Student: The target is Fe2+ transport system protein A from Hydrogenophilus thermoluteolus.

Target sequence: MIAVTQTHRSVEPSVEQTTQPLWQLAQGASAILAAIEGSDAERLRLLHLGFLPGRRVRMAHHRANHCVVQVGCSRYALAKAVADRIQVVILAGGNEERQ

Starting nanobody, numbered sequentially along the chain: QVQLVESGGGLVQAGGTLKLSCAASGSISNLFSMAWYRQAPGKQRELVASIYIAGVKVYADSVKGRFTISKDNAENTLYLRMNSLKPEDTAVYYCKASILGSRLLPGYWGQGTQVTVSS

The two are predicted to dock like this:
């Protein structure tokens, strides 16, 4: 009848994944690229540079108004506004096995 | 709609090996990642391992070196090979497929498969 069974049987996905702006990635940390916000032209430009969903990105340098990130073998200097439009999944714990 | 069906769970002695499978029915548009999660009684569901569309694999520290995630694209099946099992690995294991979204990564969950490791 009753709500009691809900609390211990609730299989809610409390581990719902959300994305965060790339700007929030701490220096030295890694994340997984998810989505790029903005106009179609801005998104396509970043995609052509190699900012593809599922790829690893590492924050190499984090400065006041820009950052340098590594994607694959390439490094890119990004203004804060650009990095704010790139959504990533930040990896807690920091241990990943690279492919 | 996509359905995920896990299999391969069971009872095993500590030190043993199991291989979990997760078959996806149909194709998944905009797939971002697939993952194994587990939930032990009284605990929150936790990530065990994930594999992203570009091939990056991520493991929880507690299973690194013992578990291997892989995906067979031809069979549309996700695997978790679990070696050197410990009683602490006892849990219901869930398969998840995550879809690219804007700020949320919505996903599909399987029903779970029980893994019990006896000492």
């Amino acid at each position: 009848m009753i709500a009691v069974t809900q609390t211990h049987r609730s299989v809610e996905p409390s581990v719902e994944q959300t994305t965060q702006p790339l700007w929030q990635l701490a220096q030295g940390a890694s994340a997984i690229l998810a989505a790029i916000e903005g106009s179609d032209a801005e998104r396509l430009r970043l995609l052509h540079l190699g900012f593809l969903p599922g790829r690893r990105v590492r924050m190499a340098h984090h400065r006041a108004n820009h950052c340098v990130v590594q994607v694959g073998c390439s490094r890119y200097a990004l203004a804060k506004a650009v990095a704010d439009r790139i959504q990533v999944v930040i990896l807690a714990g920091g241990n990943e096995e690279r492919q | 709609q996509v359905q995920l069906v896990e299999s391969g769970g069971g009872l095993v002695q500590a030190g043993g090996t199991l291989k979990l499978s997760c078959a996806a029915s149909g194709s998944i548009s905009n797939l971002f990642s697939m993952a194994w999660y587990r939930q032990a009684p009284g605990k929150q569901r936790e990530l065990v391992a994930s594999i992203y569309i570009a091939g990056v694999k991520v493991y929880a520290d507690s299973v690194k070196g013992r578990f291997t995630i892989s995906k067979d694209n031809a069979e549309n099946t996700l695997y978790l090979r679990m070696n050197s099992l410990k009683p602490e690995d006892t849990a219901v294991y869930y398969c998840k497929a995550s879809i690219l979204g804007s700020r949320l990564l919505p996903g599909y969950w399987g029903q779970g498969t029980q893994v019990t490791v006896s000492s």

Tutor: All structures and binding changes here are computed predictions, not measurements.

Student: Take Leu105 to Thr, in the binder's CDR3 loop. The leucine lies against the target's Gln17 and Thr19, with a backbone hydrogen bond to Gln17. Is affinity predicted to rise or fall?

Tutor: It is predicted to fall. Threonine only grazes target Glu16, and the binder shifts, losing its Arg103 backbone bond to target Thr19 and contacts with target Val15 and Ala34. A longer nonpolar side chain probably seats this loop better.

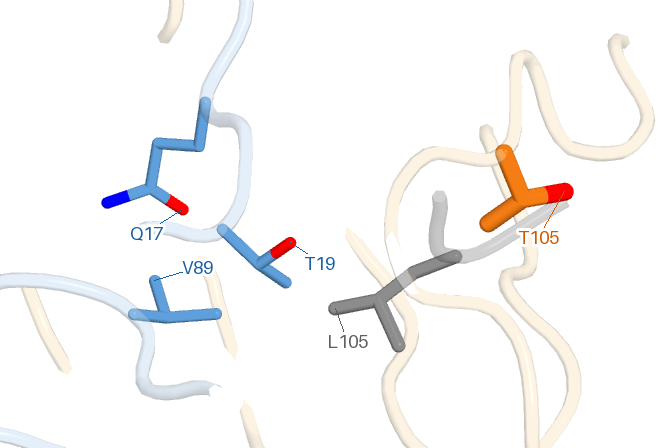
Leu105 to Thr beside target Gln17, Thr19 and Val89, with the old side chain gray, the new one orange and the target's residues blue. Here and below, any dashes link polar atoms that lie close in one sampled model; only those that persist from model to model count as bonds in the text.

Student: Back on the starting design, is Phe32 to Leu with Ser98 to Arg a predicted improvement? Phe32, in CDR1, rests on the target's Ile32, Leu33, Ala34 and Val89, while Ser98, in CDR3, has no regular partner.

Tutor: No, a big step backward, with no reliable binding arrangement. Leucine may cover that nonpolar patch poorly, or arginine may crowd the loop.

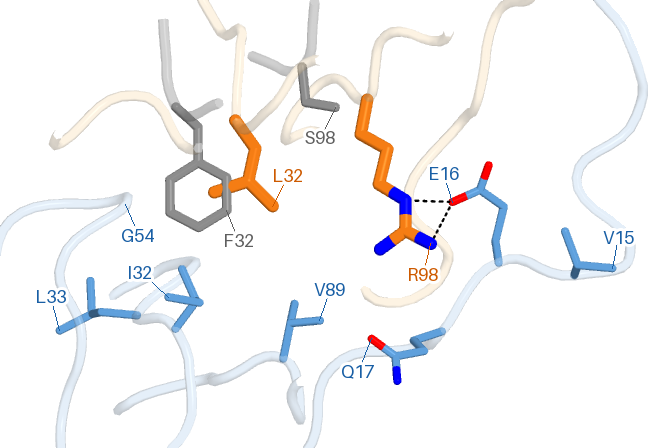
Phe32 to Leu and Ser98 to Arg near target Gln17, Ile32, Leu33 and Val89.

Student: In CDR2, Tyr52 and Val56 both touch the target's Ile32. Characterise the outcome of Tyr52 to Leu with Val56 to Ser.

Tutor: Severely impaired binding is predicted, and the binder's placement becomes uncertain. Both side chains shrink, which plausibly strips cover from the target's isoleucine.

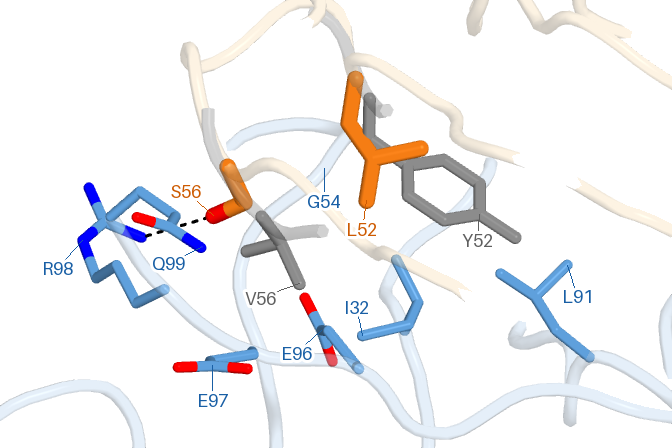
Tyr52 to Leu and Val56 to Ser near target Ile32, Gly54 and Leu91.

Student: Is Leu104 to His with Leu105 to Asn an upgrade or a downgrade? Leu104 touches the target's Thr18, and Leu105 its Gln17 and Thr19.

Tutor: A large predicted downgrade, without a dependable docking position. This target stretch is polar, but the leucines probably use its carbon surfaces, where polar replacements would shed water for little return.

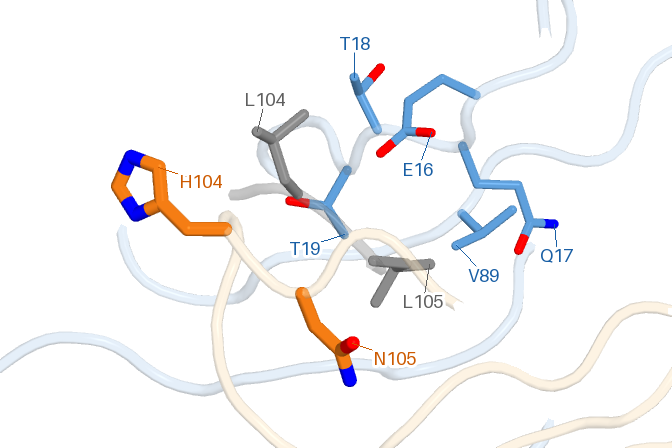
Leu104 to His and Leu105 to Asn, overlaid on the earlier pose, near target Gln17, Thr18 and Thr19.

Student: What's the effect of Leu100 to Val with Leu105 to Gln? Leu100, in CDR3, contacts the target's Ala34 and Pro53, and Leu105 holds its Gln17.

Tutor: Negative, and strongly so in the prediction. Valine moves to target Ala35, and glutamine finds no lasting partner. The shifted binder gains CDR2 contacts, but its Arg103 loses the target's Thr19 backbone and Gln87. Polarity at 105 again looks unhelpful, though valine may share the blame.

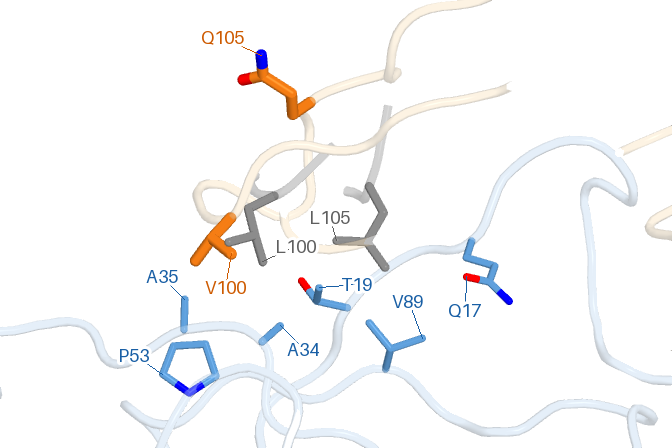
Leu100 to Val and Leu105 to Gln near target Gln17, Thr19, Ala34, Ala35 and Pro53.

Student: Does Val56 to Thr with Leu104 to Tyr gain or lose affinity? The old residues touch the target's Ile32 and Thr18, respectively.

Tutor: It gains predicted affinity, and this becomes the working design. Threonine keeps valine's branched shape and adds a hydroxyl, and it now hydrogen-bonds to the backbone of target Gly54. Tyrosine stays on target Thr18. The binder shifts, trading some contacts for one between its Leu105 and target Val89. Either edit could explain the gain.

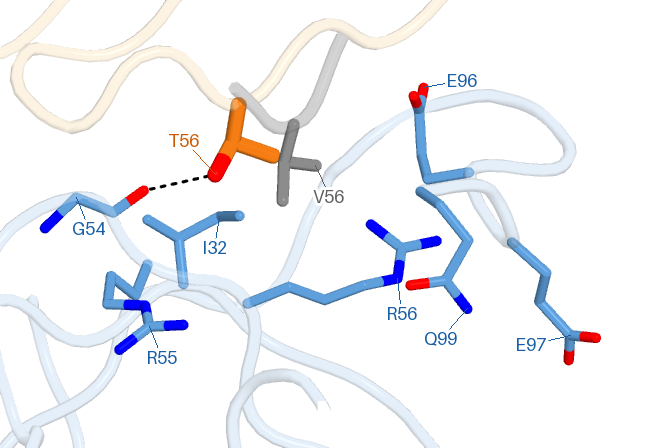
Val56 to Thr near target Ile32, Gly54, Arg55 and Arg56.

Student: Would Tyr52 to Gly with Tyr108 to Arg improve on that working design? Tyr52 leans on the target's Ile32 and Gly54, and Tyr108, in CDR3, on its Glu12 and Pro13.

Tutor: No, it is predicted to be far worse, with no trustworthy placement. Glycine removes a whole ring and may loosen CDR2, though the arginine could also hurt.

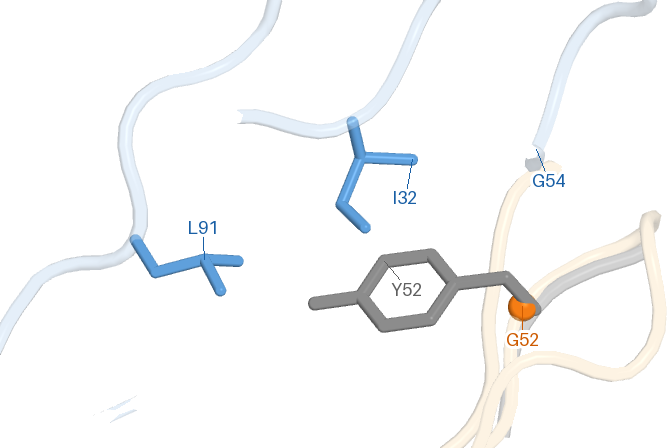
Tyr52 to Gly, overlaid on the earlier pose, near target Ile32, Gly54 and Leu91.

Student: How would you characterise Ser98 to Glu alone? The serine makes no consistent target contact.

Tutor: Predicted binding is essentially unchanged, so serine stays. Glutamate merely brushes target Gln17, suggesting it adds little to the interface.

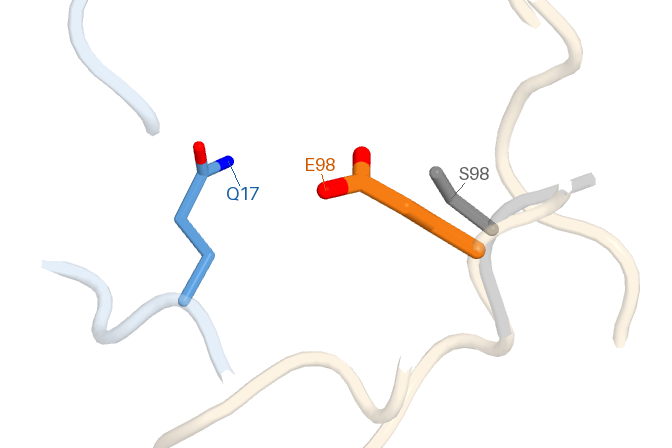
Ser98 to Glu beside target Gln17.

Student: Upgrade or downgrade: Phe32 to Val with Arg103 to Ser? Phe32 covers the target's Ile32-to-Ala34 strand, Gly54 and Val89. Arg103 forms a salt bridge with target Glu37, touches Gln87 and pairs backbones with Thr19.

Tutor: A steep predicted downgrade, leaving the arrangement unresolved. Valine lacks the ring's breadth and serine cannot form a salt bridge, so both are suspects.

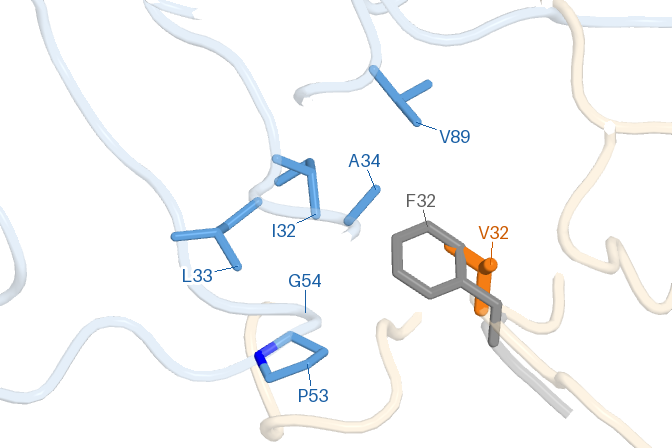
Phe32 to Val, overlaid on the earlier pose, near target Ile32, Leu33, Ala34 and Val89.

Student: What's the effect of Phe32 to Ile with Leu100 to Val? Phe32 spans that same patch, and Leu100 now touches just the target's Ala34.

Tutor: Strongly negative, as modelled. Isoleucine keeps only target Ala34, while valine meets target Ala35 and Pro53. The binder shifts and, despite new contacts, loses its bond to target Gly54 and salt bridge to target Glu37. Staying hydrophobic is apparently insufficient without the right shape.

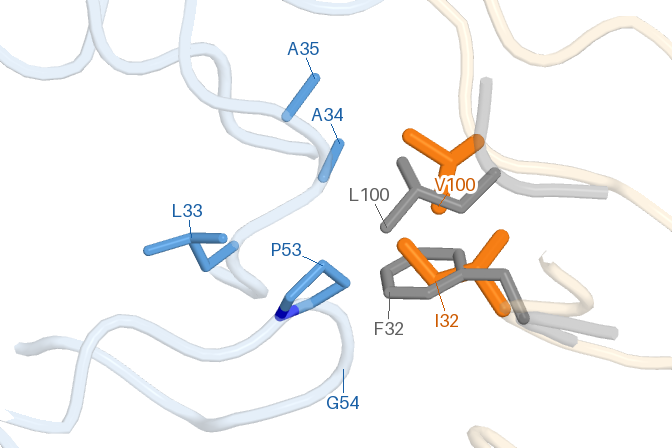
Phe32 to Ile and Leu100 to Val, with the old binder overlaid on the new pose, near target Ala34, Ala35 and Pro53.

Student: Does affinity rise or fall with Tyr52 to Leu and Thr56 to Pro? Tyr52 contacts the target's Ile32 and Gly54, and Thr56 bonds to that glycine's backbone.

Tutor: Predicted affinity falls sharply, and no convincing complex emerges. Proline cannot donate a hydrogen bond and may distort CDR2, while leucine offers less surface than tyrosine.

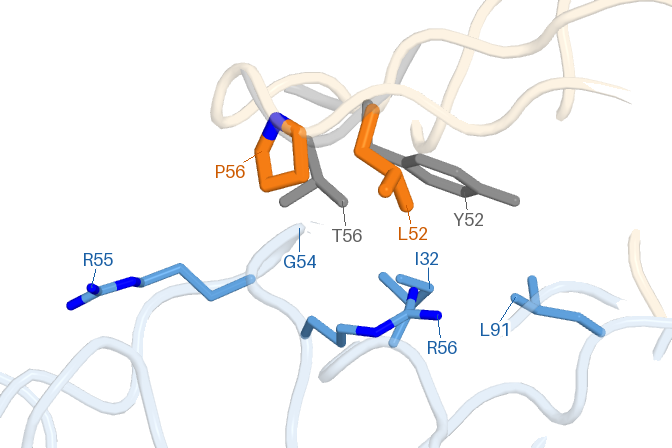
Tyr52 to Leu and Thr56 to Pro, overlaid on the earlier pose, near target Ile32, Gly54 and Arg56.

Student: Is Ile53 to Asn an improvement? This CDR2 isoleucine sits against the target's Pro53.

Tutor: No, a major predicted setback. Asparagine hydrogen-bonds to the backbone of target Gly54 instead. That apparently cannot replace a nonpolar side chain against the proline ring.

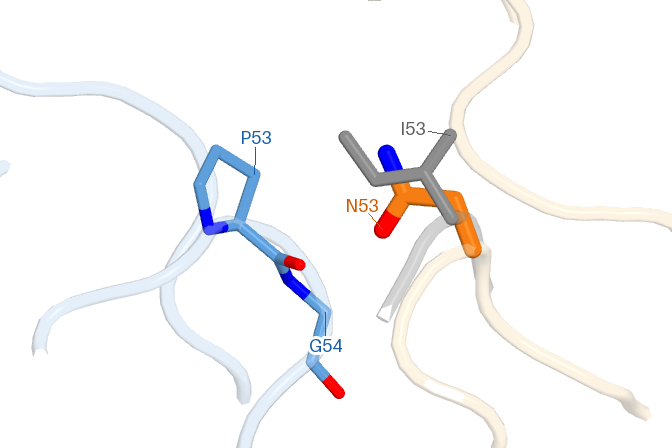
Ile53 to Asn beside target Pro53 and Gly54.

Student: Characterise Phe32 to Gln alone, replacing the ring that lies across the target's Ile32, Leu33, Ala34, Gly54 and Val89.

Tutor: Heavily impaired binding is predicted, with no credible placement. This edit isolates the position, and together with the earlier replacements it suggests the patch wants a broad hydrophobic face.

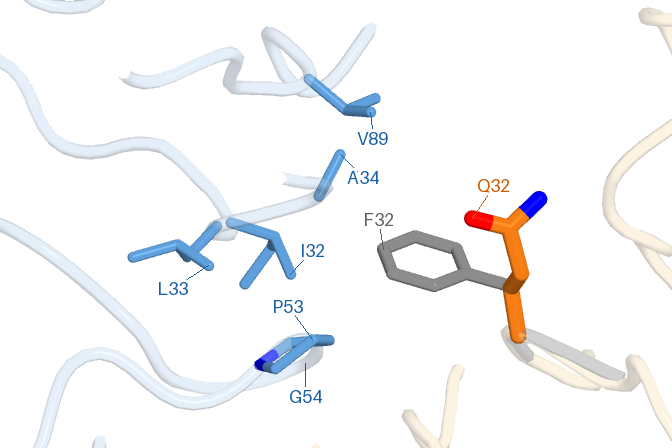
Phe32 to Gln, overlaid on the earlier pose, near target Ile32, Leu33, Ala34 and Val89.

Student: Is Tyr108 to Trp an upgrade or a downgrade? The tyrosine touches the target's Glu12 and Pro13.

Tutor: A predicted upgrade, so it joins the working design. Tryptophan has no persistent target contact, but the binder shifts and its Phe32 reaches target Pro53. The benefit may be indirect, as the contacts don't really explain it.

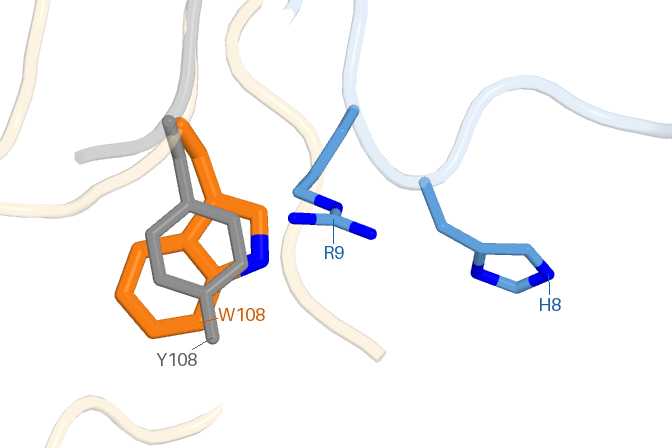
Tyr108 to Trp, with the old binder overlaid on the new pose, near target His8 and Arg9.

Student: What does Val58 to Arg with Trp108 to Tyr do? Val58, in CDR2, touches the target's Leu91, while Trp108 has no fixed partner.

Tutor: Negative, by a wide predicted margin. Arginine keeps target Leu91, reaches Glu96 and bonds to the backbones of Ala92 and Gly93. Tyrosine regains target Glu12 and Pro13. Yet the binder's Phe32 slips off target Pro53 and Gly54. Undoing the tryptophan probably costs something, so arginine's share is unclear.

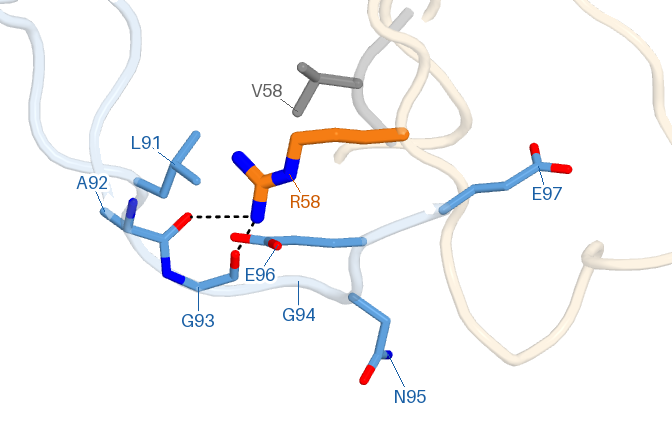
Val58 to Arg near target Leu91, Ala92, Gly93 and Glu96.

Student: Does Thr56 to Tyr gain or lose affinity? The threonine now touches the target's Ile32 and Arg56 and bonds to its Gly54 backbone.

Tutor: It loses predicted affinity. Tyrosine keeps both neighbours but not the bond, and the shifted binder loses contacts at its Phe32 and Val58. A compact side chain with a close-in hydroxyl seems to fit better.

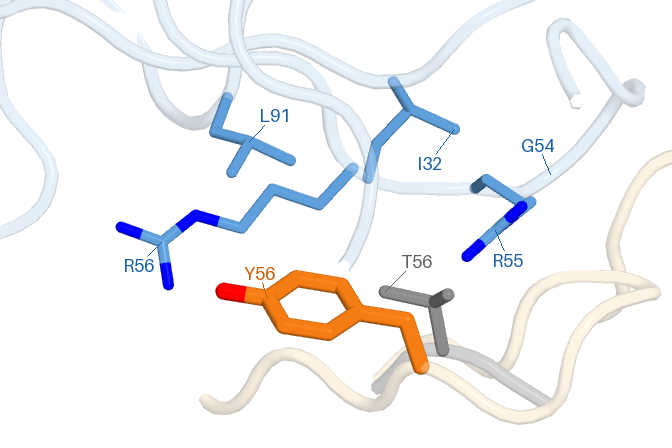
Thr56 to Tyr near target Ile32, Gly54 and Arg56.

Student: Is Gly101 to Ile with Tyr104 to Phe an improvement? Gly101, in CDR3, has no regular target contact, and Tyr104 rests on the target's Thr18.

Tutor: Yes, a predicted improvement, and both edits enter the working design. Phenylalanine stays on target Thr18, so the hydroxyl seems dispensable, while isoleucine finds no stable partner. The binder shifts, bringing its Trp108 onto target Pro13 and loosening some other contacts. Isoleucine might stiffen the loop, but neither edit can be credited alone.

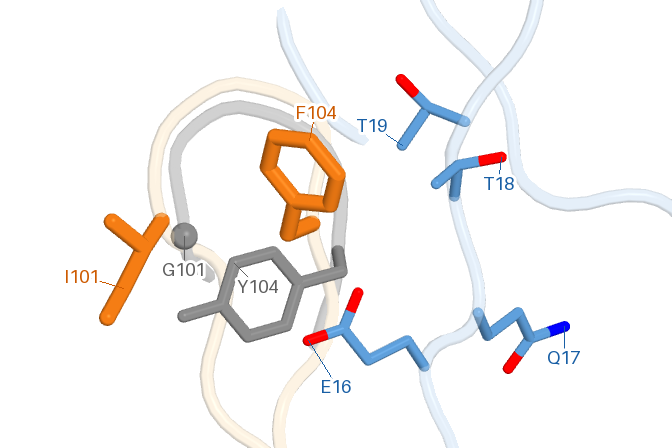
Gly101 to Ile and Tyr104 to Phe near target Gln17, Thr18 and Thr19.

Student: Characterise Thr56 to Leu with Arg103 to Leu. Thr56 touches the target's Ile32 and Arg56 and bonds to Gly54, while Arg103 engages its Thr19, Glu37 and Gln87.

Tutor: Greatly impaired binding is predicted. The binder's Leu56 only skims its neighbours, without the hydrogen bond. Its Leu103 retains target Thr19 and Gln87 but loses the Glu37 salt bridge. Those missing polar links are the likely cause, in unknown proportion.

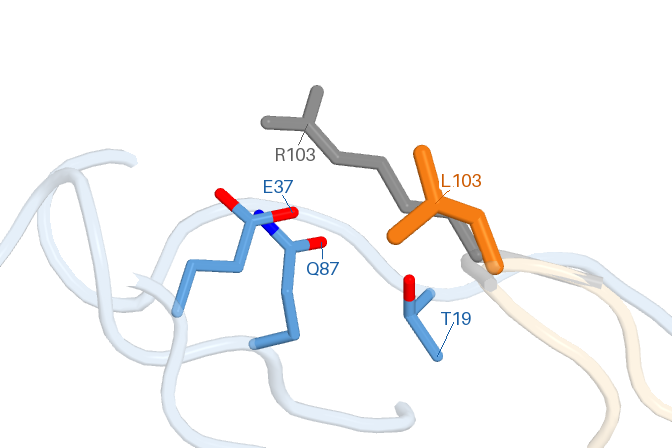
Arg103 to Leu near target Thr19, Glu37 and Gln87.

Student: Is Gly107 to Ile an upgrade or a downgrade? This CDR3 glycine lightly brushes the target's Glu12 and Pro13.

Tutor: A predicted downgrade. Isoleucine touches target Gln17 and makes backbone hydrogen bonds with Ser14 and Val15, so the contacts don't account for the loss. The loop may need glycine's flexibility.

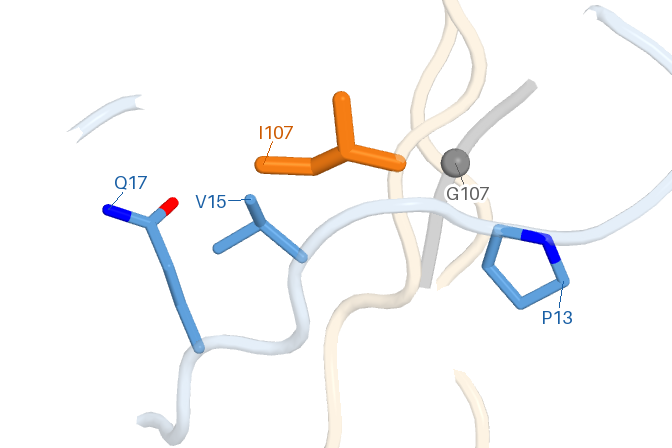
Gly107 to Ile near target Pro13, Val15 and Gln17.

Student: Which design comes out best overall?

Tutor: The working design with Val56 to Thr, Gly101 to Ile, Leu104 to Phe and Tyr108 to Trp. It is predicted to bind far better than the start, with a confidently modelled interface.

Final sequence: QVQLVESGGGLVQAGGTLKLSCAASGSISNLFSMAWYRQAPGKQRELVASIYIAGTKVYADSVKGRFTISKDNAENTLYLRMNSLKPEDTAVYYCKASILISRFLPGWWGQGTQVTVSS

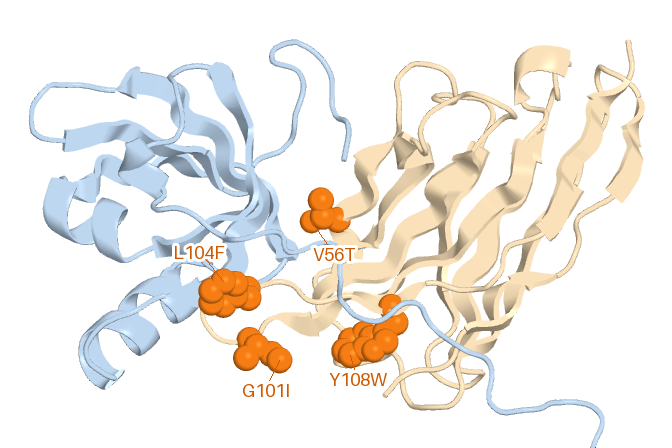
The whole final complex, with the target pale blue, the binder pale orange and the side chains that differ from the start as orange spheres.

Student: What does this target want from a binder?

Tutor: The predictions favor hydrophobic cover for the target's strands and nearby proline: the binder's Phe32 on target Ala34 and Val89, and Ile53 on target Pro53. The binder's Tyr52 on target Ile32 and Leu100 on target Ala34 also look worth keeping, though they are only changed alongside other residues.

They favor well-placed polar links too: a compact Thr56 bonding to the target's Gly54 backbone, and probably a positive Arg103 facing its Glu37. Along the target's Gln17-to-Thr19 stretch, they favor CDR3 backbone pairing supported by Leu105 and an aromatic residue at 104. Trp108 helps for unclear reasons, and Ile101 is favored only in company with Phe104.

They disfavor polar replacements at binder positions 32, 53 and 105, bulk at 56, and isoleucine in place of Gly107. Extra hydrogen bonds alone are no guarantee, since several designs gain them and still lose predicted affinity.